The target is a MarR family transcriptional regulator from Halobacteria: MTDSNDEPEWLTDTDKDVLRVLGTELVLSPSIIAENTDHSRVSISRRLNTLQAGGLVEKVDRGKYRITYDGFEIVSEPAETPDDISPDE

The starting binder is an antibody Fv: VH: QVQLVESGPALVKPTQTLTLTCSFSGFSLDINNVGISWIRQPPGKALEWLALIFGNGIKVYSSSLKTRLTISKDTSKSQVVLTMTNMDPVDTATYYCARLRRLSPSFKRAFDLWGRGTLVTVSS VL: QPVLTQPPSASGTPGQRVTISCSGSSSNIAERGRSWYQQVPGTAPKLLIYGDDERPSGVPDRFSGSKSATSASLAISGLQSEDEADYYCAAFDRTSSDYLVFGGGTKLTVL

Modelled complex:
Amino acid sequence: MTDSNDEPEWLTDTDKDVLRVLGTELVLSPSIIAENTDHSRVSISRRLNTLQAGGLVEKVDRGKYRITYDGFEIVSEPAETPDDISPDE
Amino acid sequence: QVQLVESGPALVKPTQTLTLTCSFSGFSLDINNVGISWIRQPPGKALEWLALIFGNGIKVYSSSLKTRLTISKDTSKSQVVLTMTNMDPVDTATYYCARLRRLSPSFKRAFDLWGRGTLVTVSS
Amino acid sequence: QPVLTQPPSASGTPGQRVTISCSGSSSNIAERGRSWYQQVPGTAPKLLIYGDDERPSGVPDRFSGSKSATSASLAISGLQSEDEADYYCAAFDRTSSDYLVFGGGTKLTVL
């Protein structure tokens, strides 16, 4: 089953790993993305094409990719700071 | 009490491996939008970025030094560790760890917290 | 490799306004915003400006930032002797293999 975070049904586990790496919002090459996953550079490059077509990543220069707003929403988690714990009343 | 503290050796010989530890306190590194970076500064020279690790384990390195650098974290000890191989006298510098974080209201990233630095001297 | 270029030095007298520039060769550097750091000799850098023009809590409002398409500027108004320090800009560089880059630094002398 798809989860409740509006994840597209077509996403593979490789796609989710790519999105987690690009969820840092760095502009990265397929080689650097692969180094941060258990996937080959060729597999990463293939999935980047699909993710771009799906609007979840964008190519900003030759061999340079970043996450889009839509892609970030799939992998984002709430920011946590030392002051997030509310005092009780 | 939010702070970063660098450790590691003060003196190494050429070809030796440097290991530096950044101990952090007062914040969590277990979110993917907070990172710890190593930055060095040779005496009288500019700041040079070395490496960055995020709380989710994603790592990036300076391209010119990548083959010599390894960055890792130990969440249980609240530590980030930098290893730099094959040290040379030109690597003599003050080494800083710094926190990279998004800052409201624009949520742009900056190094908002720095350690005091640790001097690493490489000499025969 | 893209470089953030700063003048190596700047100077002013107390009460004056001083501007320090930071130029990049890539327009995508401006998309992420530049940050500025003050380093008093013998101390660690301290954040002054992020996102080209945002000031963190505790930084006096006489420090300000601005940008153009390929350049950012740090301005210091009402210059004080304690502002004598080195100033660095930094940015994410989308076009190089180095993901974070510092400018070469500007030594500010208060005359």
């Amino acid at each position: 089953m798809t989860d409740s975070n509006d994840e597209p049904e077509w996403l593979t586990d490789t796609d989710k790993d790519v999105l987690r790496v690009l969820g840092t919002e760095l502009v990265l090459s397929p080689s650097i993305i692969a180094e941060n996953t258990d996937h080959s550079r060729v597999s990463i490059s293939r999935r980047l094409n699909t993710l771009q077509a799906g609007g979840l990543v964008e190519k900003v220069d030759r061999g340079k990719y970043r996450i889009t707003y839509d892609g970030f929403e799939i992998v984002s988690e709430p920011a946590e700071t030392p002051d997030d714990i509310s005092p009780d009343e | 009490q939010v702070q970063l503290v660098e450790s590691g050796p003060a003196l190494v010989k050429p070809t030796q491996t440097l290991t530096l530890t950044c101990s952090f306190s007062g914040f969590s590194l277990d979110i993917n939008n907070v990172g710890i970076s190593w930055i060095r500064q040779p005496p009288g020279k500019a700041l040079e970025w070395l490496a960055l690790i995020f709380g989710n384990g994603i790592k990036v390195y300076s391209s010119s030094l990548k083959t010599r650098l390894t960055i890792s974290k130990d969440t249980s000890k609240s530590q980030v560790v930098l290893t730099m191989t094959n040290m040379d006298p030109v690597d003599t510098a003050t080494y800083y760890c710094a926190r990279l974080r998004r800052l409201s209201p624009s949520f742009k990233r900056a190094f908002d917290l720095w350690g005091r630095g640790t001097l690493v001297t490489v000499s025969s | 490799q893209p470089v953030l270029t700063q003048p190596p030095s700047a100077s002013g007298t107390p009460g004056q306004r001083v501007t320090i520039s930071c130029s990049g060769s890539s327009s995508n550097i401006a998309e992420r915003g530049r940050s500025w750091y003050q380093q008093v000799p013998g101390t660690a850098p301290k954040l002054l400006i992020y996102g080209d023009d945002e000031r963190p809590s505790g930084v006096p409002d006489r420090f300000s930032g601005s940008k153009s398409a390929t350049s950012a500027s740090l301005a210091i108004s009402g210059l004080q002797s304690e502002d004598e320090a080195d100033y660095y800009c930094a940015a994410f560089d989308r076009t190089s293999s180095d993901y974070l880059v510092f400018g070469g630094g500007t030594k500010l002398t208060v005359l």

The site centers on the target's Thr24 and the loop after it, Glu25, Leu26 and Val27, flanked by helix residues such as Val21 and Asn36 and strand residues such as Lys64 and Arg66. Binder residues carry H: or L: for the heavy or light chain, each numbered sequentially, and target residues have no prefix. All structures and effects on binding come from computation, not experiment. Each mutant is compared with the template, the best design so far.

What does H:I31V/H:R101Y do in CDR-H1 and CDR-H3?

Result: The mutant ties in silico and is not kept. H:Tyr101 rests against Glu80 and Pro82, whereas the arginine had no stable partner, and H:Val31 loses a faint contact with Glu80. The pose shifts without net gain.

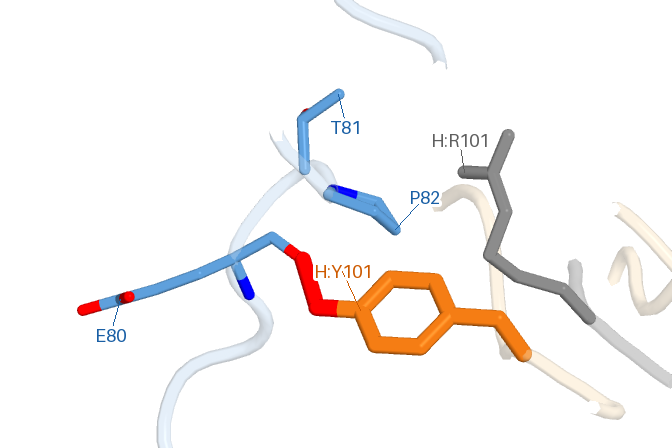
H:R101Y is shown with the old side chain gray, the new one orange, and the target's Glu80, Thr81 and Pro82 blue. Throughout, dashed lines are the polar contacts of just the one model drawn; only those that persist from model to model count as bonds in the text.

Does the charge reversal L:E54K in CDR-L2 matter?

Result: Predicted binding is about the same, and the template stays. The pose shifts, but neither side chain holds a contact with the target.

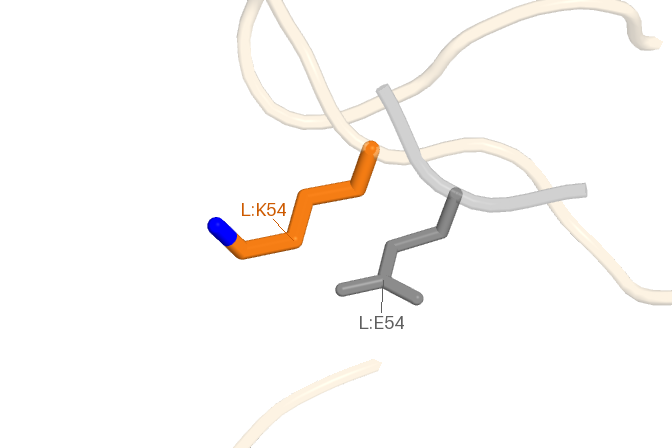
L:E54K, with no target residue near enough to draw.

How does H:F54D fare in CDR-H2?

Result: It is a far poorer predicted binder. H:Phe54 lies against Thr24 and Leu26, and the mutant cannot be placed reliably. Aspartate probably suits this patch badly, since burying a charge is costly.

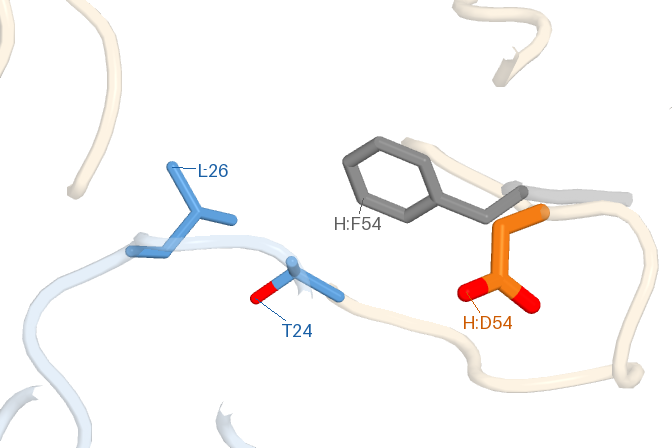
H:F54D beside the target's Thr24 and Leu26.

What follows from L:R94P in CDR-L3?

Result: The mutant underperforms in silico. The arginine touches Val27 and Val60, though it sits near the positive Arg66. Proline keeps only Val27 in a shifted pose, so its short reach or constrained backbone may outweigh any relief from repulsion.

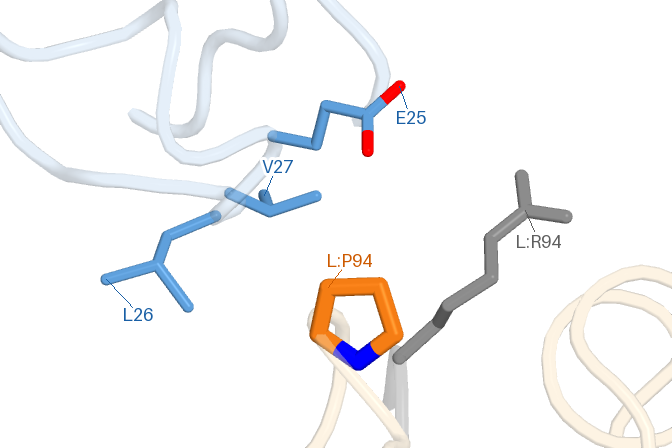
L:R94P near the target's Glu25, Leu26 and Val27, with the old binder laid onto the new pose.

What about L:S97N/L:D98P, further along that loop?

Result: The pair is superior by the score and enters the template. Neither position contacts the target steadily, before or after, and L:Arg94 loses its contact with Val60. The contacts do not explain the gain, and neither replacement can be credited alone.

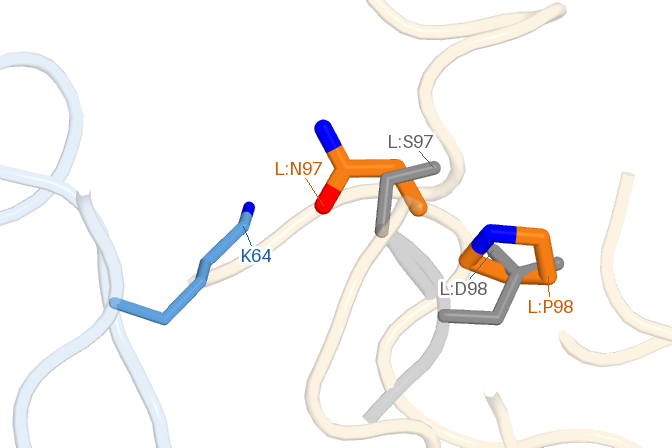
L:S97N/L:D98P near the target's Lys64.

How does H:G57F/H:P105D affect CDR-H2 and CDR-H3?

Result: A weaker binder is expected. H:Phe57 only grazes Asn36, as glycine did, and H:Asp105 loses proline's light touch on Asp83. The shifted pose brings CDR-H1 against Arg20 and Gly23, but separates H:Phe54 from Leu26, H:Ile58 from Asn36 and H:Arg102 from Glu25, apparently a poor exchange.

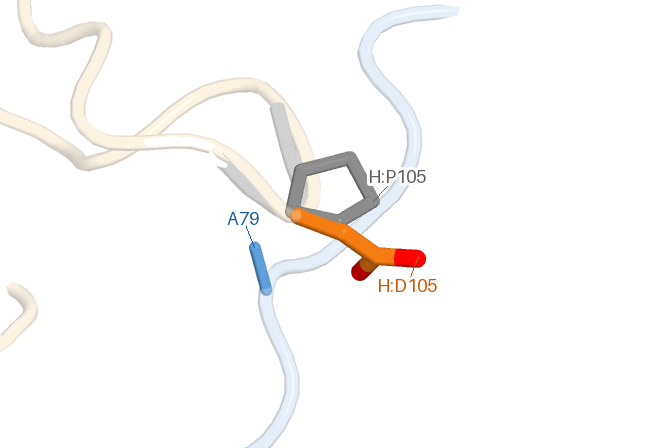
H:P105D near the target's Ala79, with the old binder laid onto the new pose.

What happens with H:K59L/L:Y99R, in CDR-H2 and CDR-L3?

Result: The mutant is far inferior by the score, with no dependable pose. In the template, H:Lys59 hydrogen-bonds to Asn36 through its backbone and L:Tyr99 leans on Leu28. Leucine could keep a backbone bond, which casts suspicion on a charge beside Leu28, but the effects are not separated.

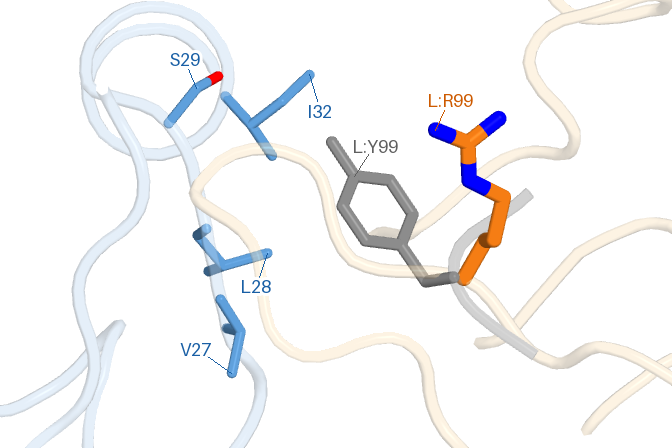
L:Y99R laid onto the template's pose, near the target's Val27, Leu28, Ser29 and Ile32.

What do the conservative replacements H:N33S/L:R32K do in CDR-H1 and CDR-L1?

Result: They give a poorer predicted binder. H:Ser33 brushes Glu25 and Glu80 instead of Thr24 and Glu80, and L:Lys32 has no lasting contact where arginine lay near Arg66. In the shifted pose, H:Arg109 and L:Arg94 even gain hydrogen bonds, so the contacts leave the loss unexplained.

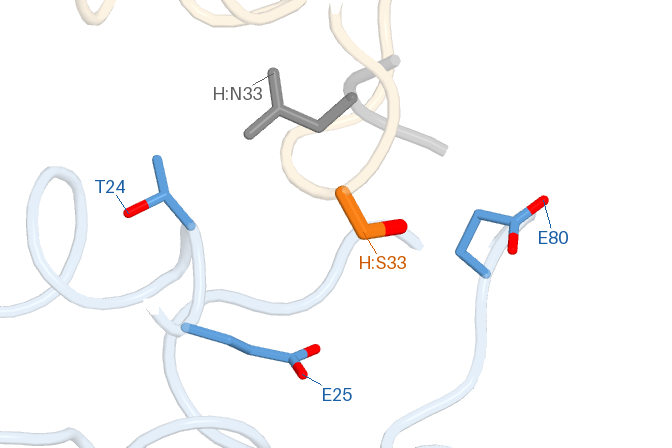
H:N33S with the target's Thr24, Glu25 and Glu80.

How does CDR-H3 respond to H:P105N/H:R109K?

Result: The mutant is level by the score, and the template stands. H:Lys109 preserves arginine's salt bridge to Glu25, also packing against it and bonding to the Thr24 backbone. H:Asn105 trades a marginal contact with Asp83 for one with Pro87 as the pose shifts.

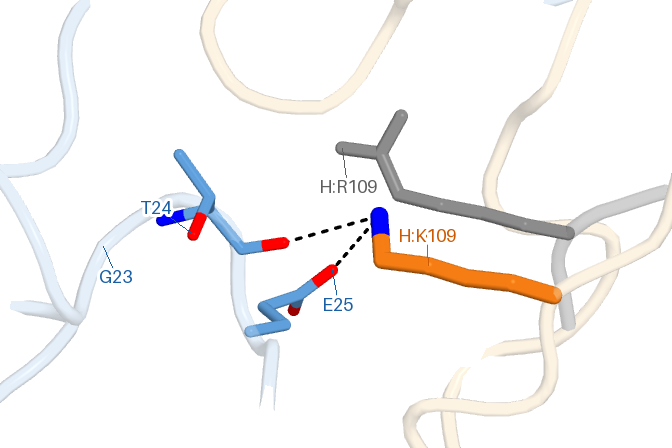
H:R109K with the target's Gly23, Thr24 and Glu25.

What comes of adding a hydroxyl in CDR-H3 with H:F107Y?

Result: This mutant is inferior by the score. In the template, H:Phe107 nestles against Glu25, Tyr69 and Phe72. Tyrosine holds none of these contacts, and the salt bridge from H:Arg109 to Glu25 goes too. The hydroxyl may be too bulky or polar for that spot.

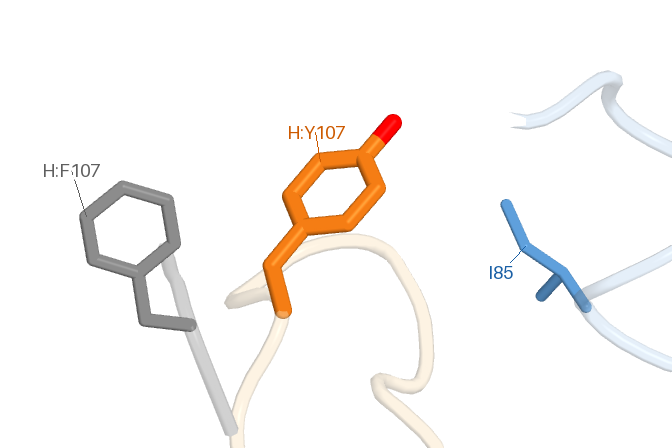
H:F107Y near the target's Ile85, with the old binder laid onto the new pose.

And H:R109V, in the same loop?

Result: It is expected to be a much weaker binder, and its pose is uncertain. Valine cannot form the salt bridge to Glu25. Since the lysine-bearing mutant holds level, positive charge here probably matters more than arginine itself.

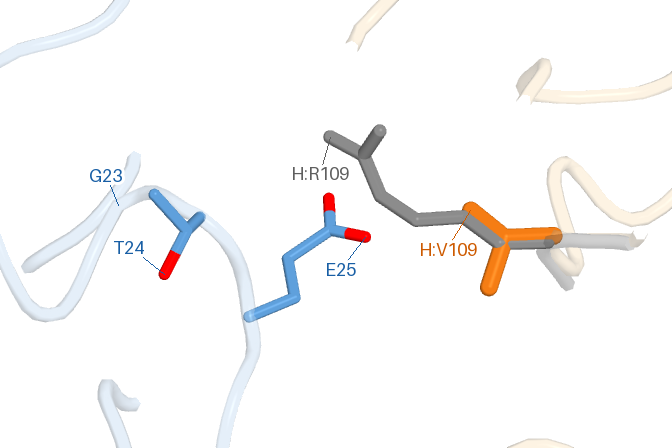
H:R109V laid onto the template's pose, beside the target's Gly23, Thr24 and Glu25.

How does the aromatic exchange H:F54Y play out?

Result: It underperforms by a wide margin in silico. Tyrosine stays against Thr24 and bonds to its backbone, but leaves Leu26, and the shifted pose breaks the salt bridge from H:Arg102 to Glu25. Together with the aspartate mutant, this suggests the position needs a wholly nonpolar side chain.

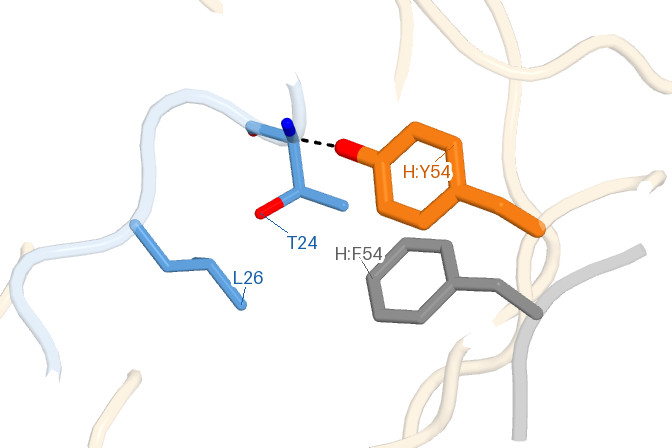
H:F54Y beside the target's Thr24 and Leu26.

What does L:T95K bring to CDR-L3?

Result: Predicted binding is weaker. Threonine skims Asp61 and Lys64, while lysine settles against Asp61 with no salt bridge, and the pose moves. Added positive charge near Lys64 may be unwelcome, though the contacts give no clear cause.

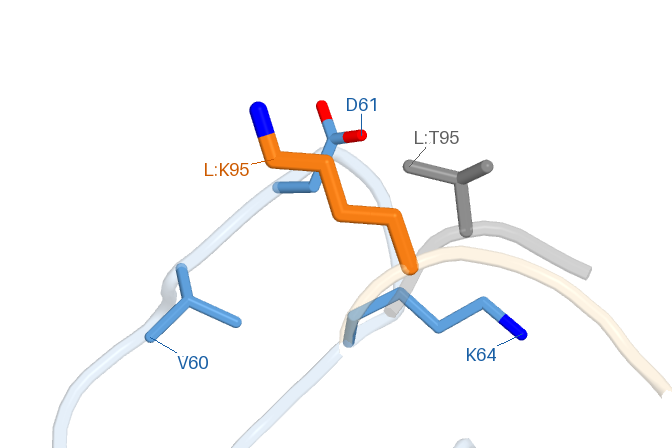
L:T95K with the target's Val60, Asp61 and Lys64.

Where does H:V60N/L:Y99L, in CDR-H2 and CDR-L3, lead?

Result: It gives a far poorer predicted binder in a different pose. H:Asn60 still meets Leu26, but with a polar side chain, and L:Leu99 loses tyrosine's contact with Leu28. Either replacement could spoil the cover over these leucines.

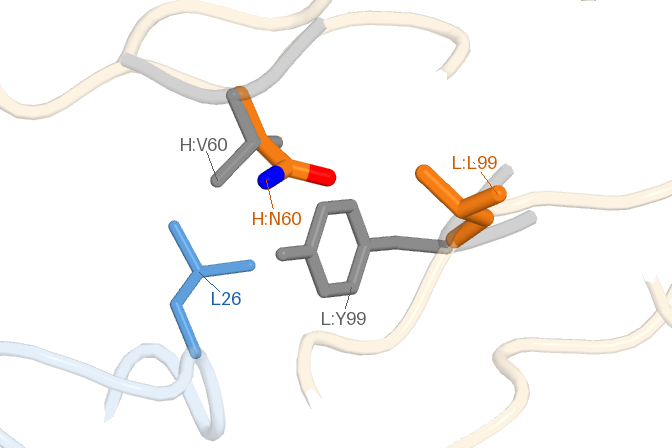
H:V60N/L:Y99L near the target's Leu26, with the old binder laid onto the new pose.

What is the effect of H:N56L in CDR-H2?

Result: By the score, it is far inferior. Asparagine lightly touches Arg20 and Thr24, whereas leucine presses on Val21. The shifted pose adds contacts elsewhere but parts H:Ile58 from Thr24, H:Lys59 from Asn36 and H:Lys66 from Glu35, which likely costs more.

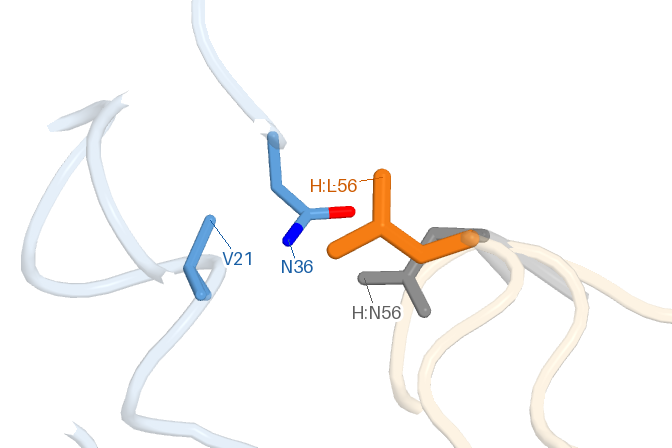
H:N56L near the target's Val21 and Asn36, with the old binder laid onto the new pose.

What does removing a methyl group nearby, with H:I58V, do?

Result: The mutant outperforms the template in silico and replaces it. Valine keeps Val21 and Thr24 but gives up Asn36, while H:Asn56 gains a hydrogen bond to the Arg20 backbone. The smaller side chain may let the loop seat more closely.

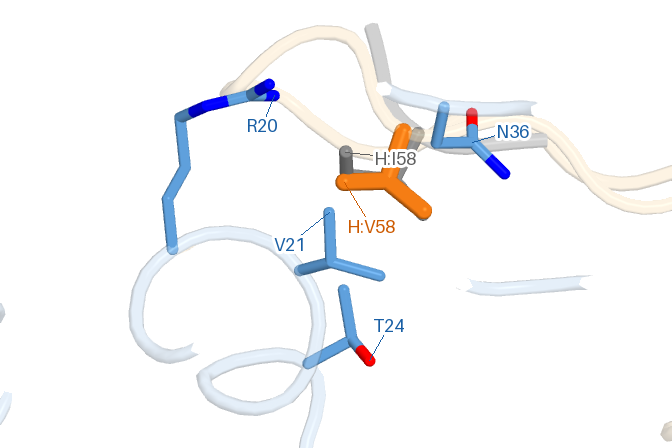
H:I58V with the target's Arg20, Val21, Thr24 and Asn36.

The best design carries H:I58V/L:S97N/L:D98P and is a far better predicted binder than the start: VH: QVQLVESGPALVKPTQTLTLTCSFSGFSLDINNVGISWIRQPPGKALEWLALIFGNGVKVYSSSLKTRLTISKDTSKSQVVLTMTNMDPVDTATYYCARLRRLSPSFKRAFDLWGRGTLVTVSS VL: QPVLTQPPSASGTPGQRVTISCSGSSSNIAERGRSWYQQVPGTAPKLLIYGDDERPSGVPDRFSGSKSATSASLAISGLQSEDEADYYCAAFDRTSNPYLVFGGGTKLTVL

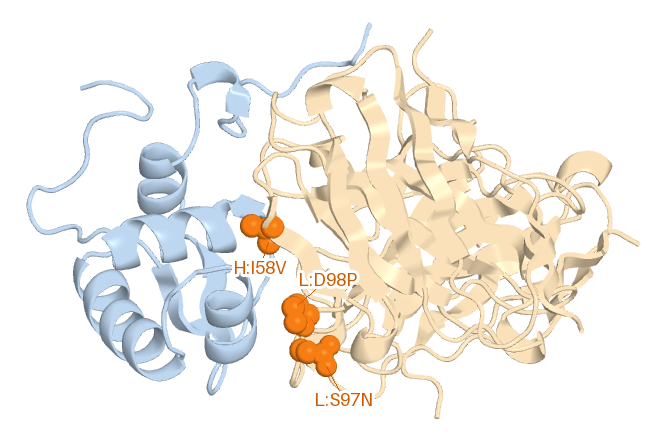
The final complex, with the target pale blue, the binder pale orange and the changed side chains as orange spheres.

The predictions favor nonpolar cover over Val21, Thr24 and Leu26, supplied by H:Phe54, a compact H:Val58, H:Val60 and L:Phe92, with H:Phe107 against Phe72. They favor positive charge facing Glu25, from H:Arg102 and from arginine or apparently lysine at H:109. Around this core, H:Asn56 and the H:Lys59 backbone supply hydrogen bonds, L:Arg94 rests on Val27, and H:Lys66, H:Arg99 and L:Glu31 pair with Glu35, Asp88 and Arg66, respectively. L:Asn97 and L:Pro98 are favored together, without steady contact.

The predictions disfavor a hydroxyl on H:Phe54 or H:Phe107, aspartate at H:54, leucine at H:56, valine at H:109, proline at L:94 and lysine at L:95. L:Tyr99 seems worth keeping, although it is only replaced alongside another residue. A new contact tends not to pay when the binder shifts and gives up established ones.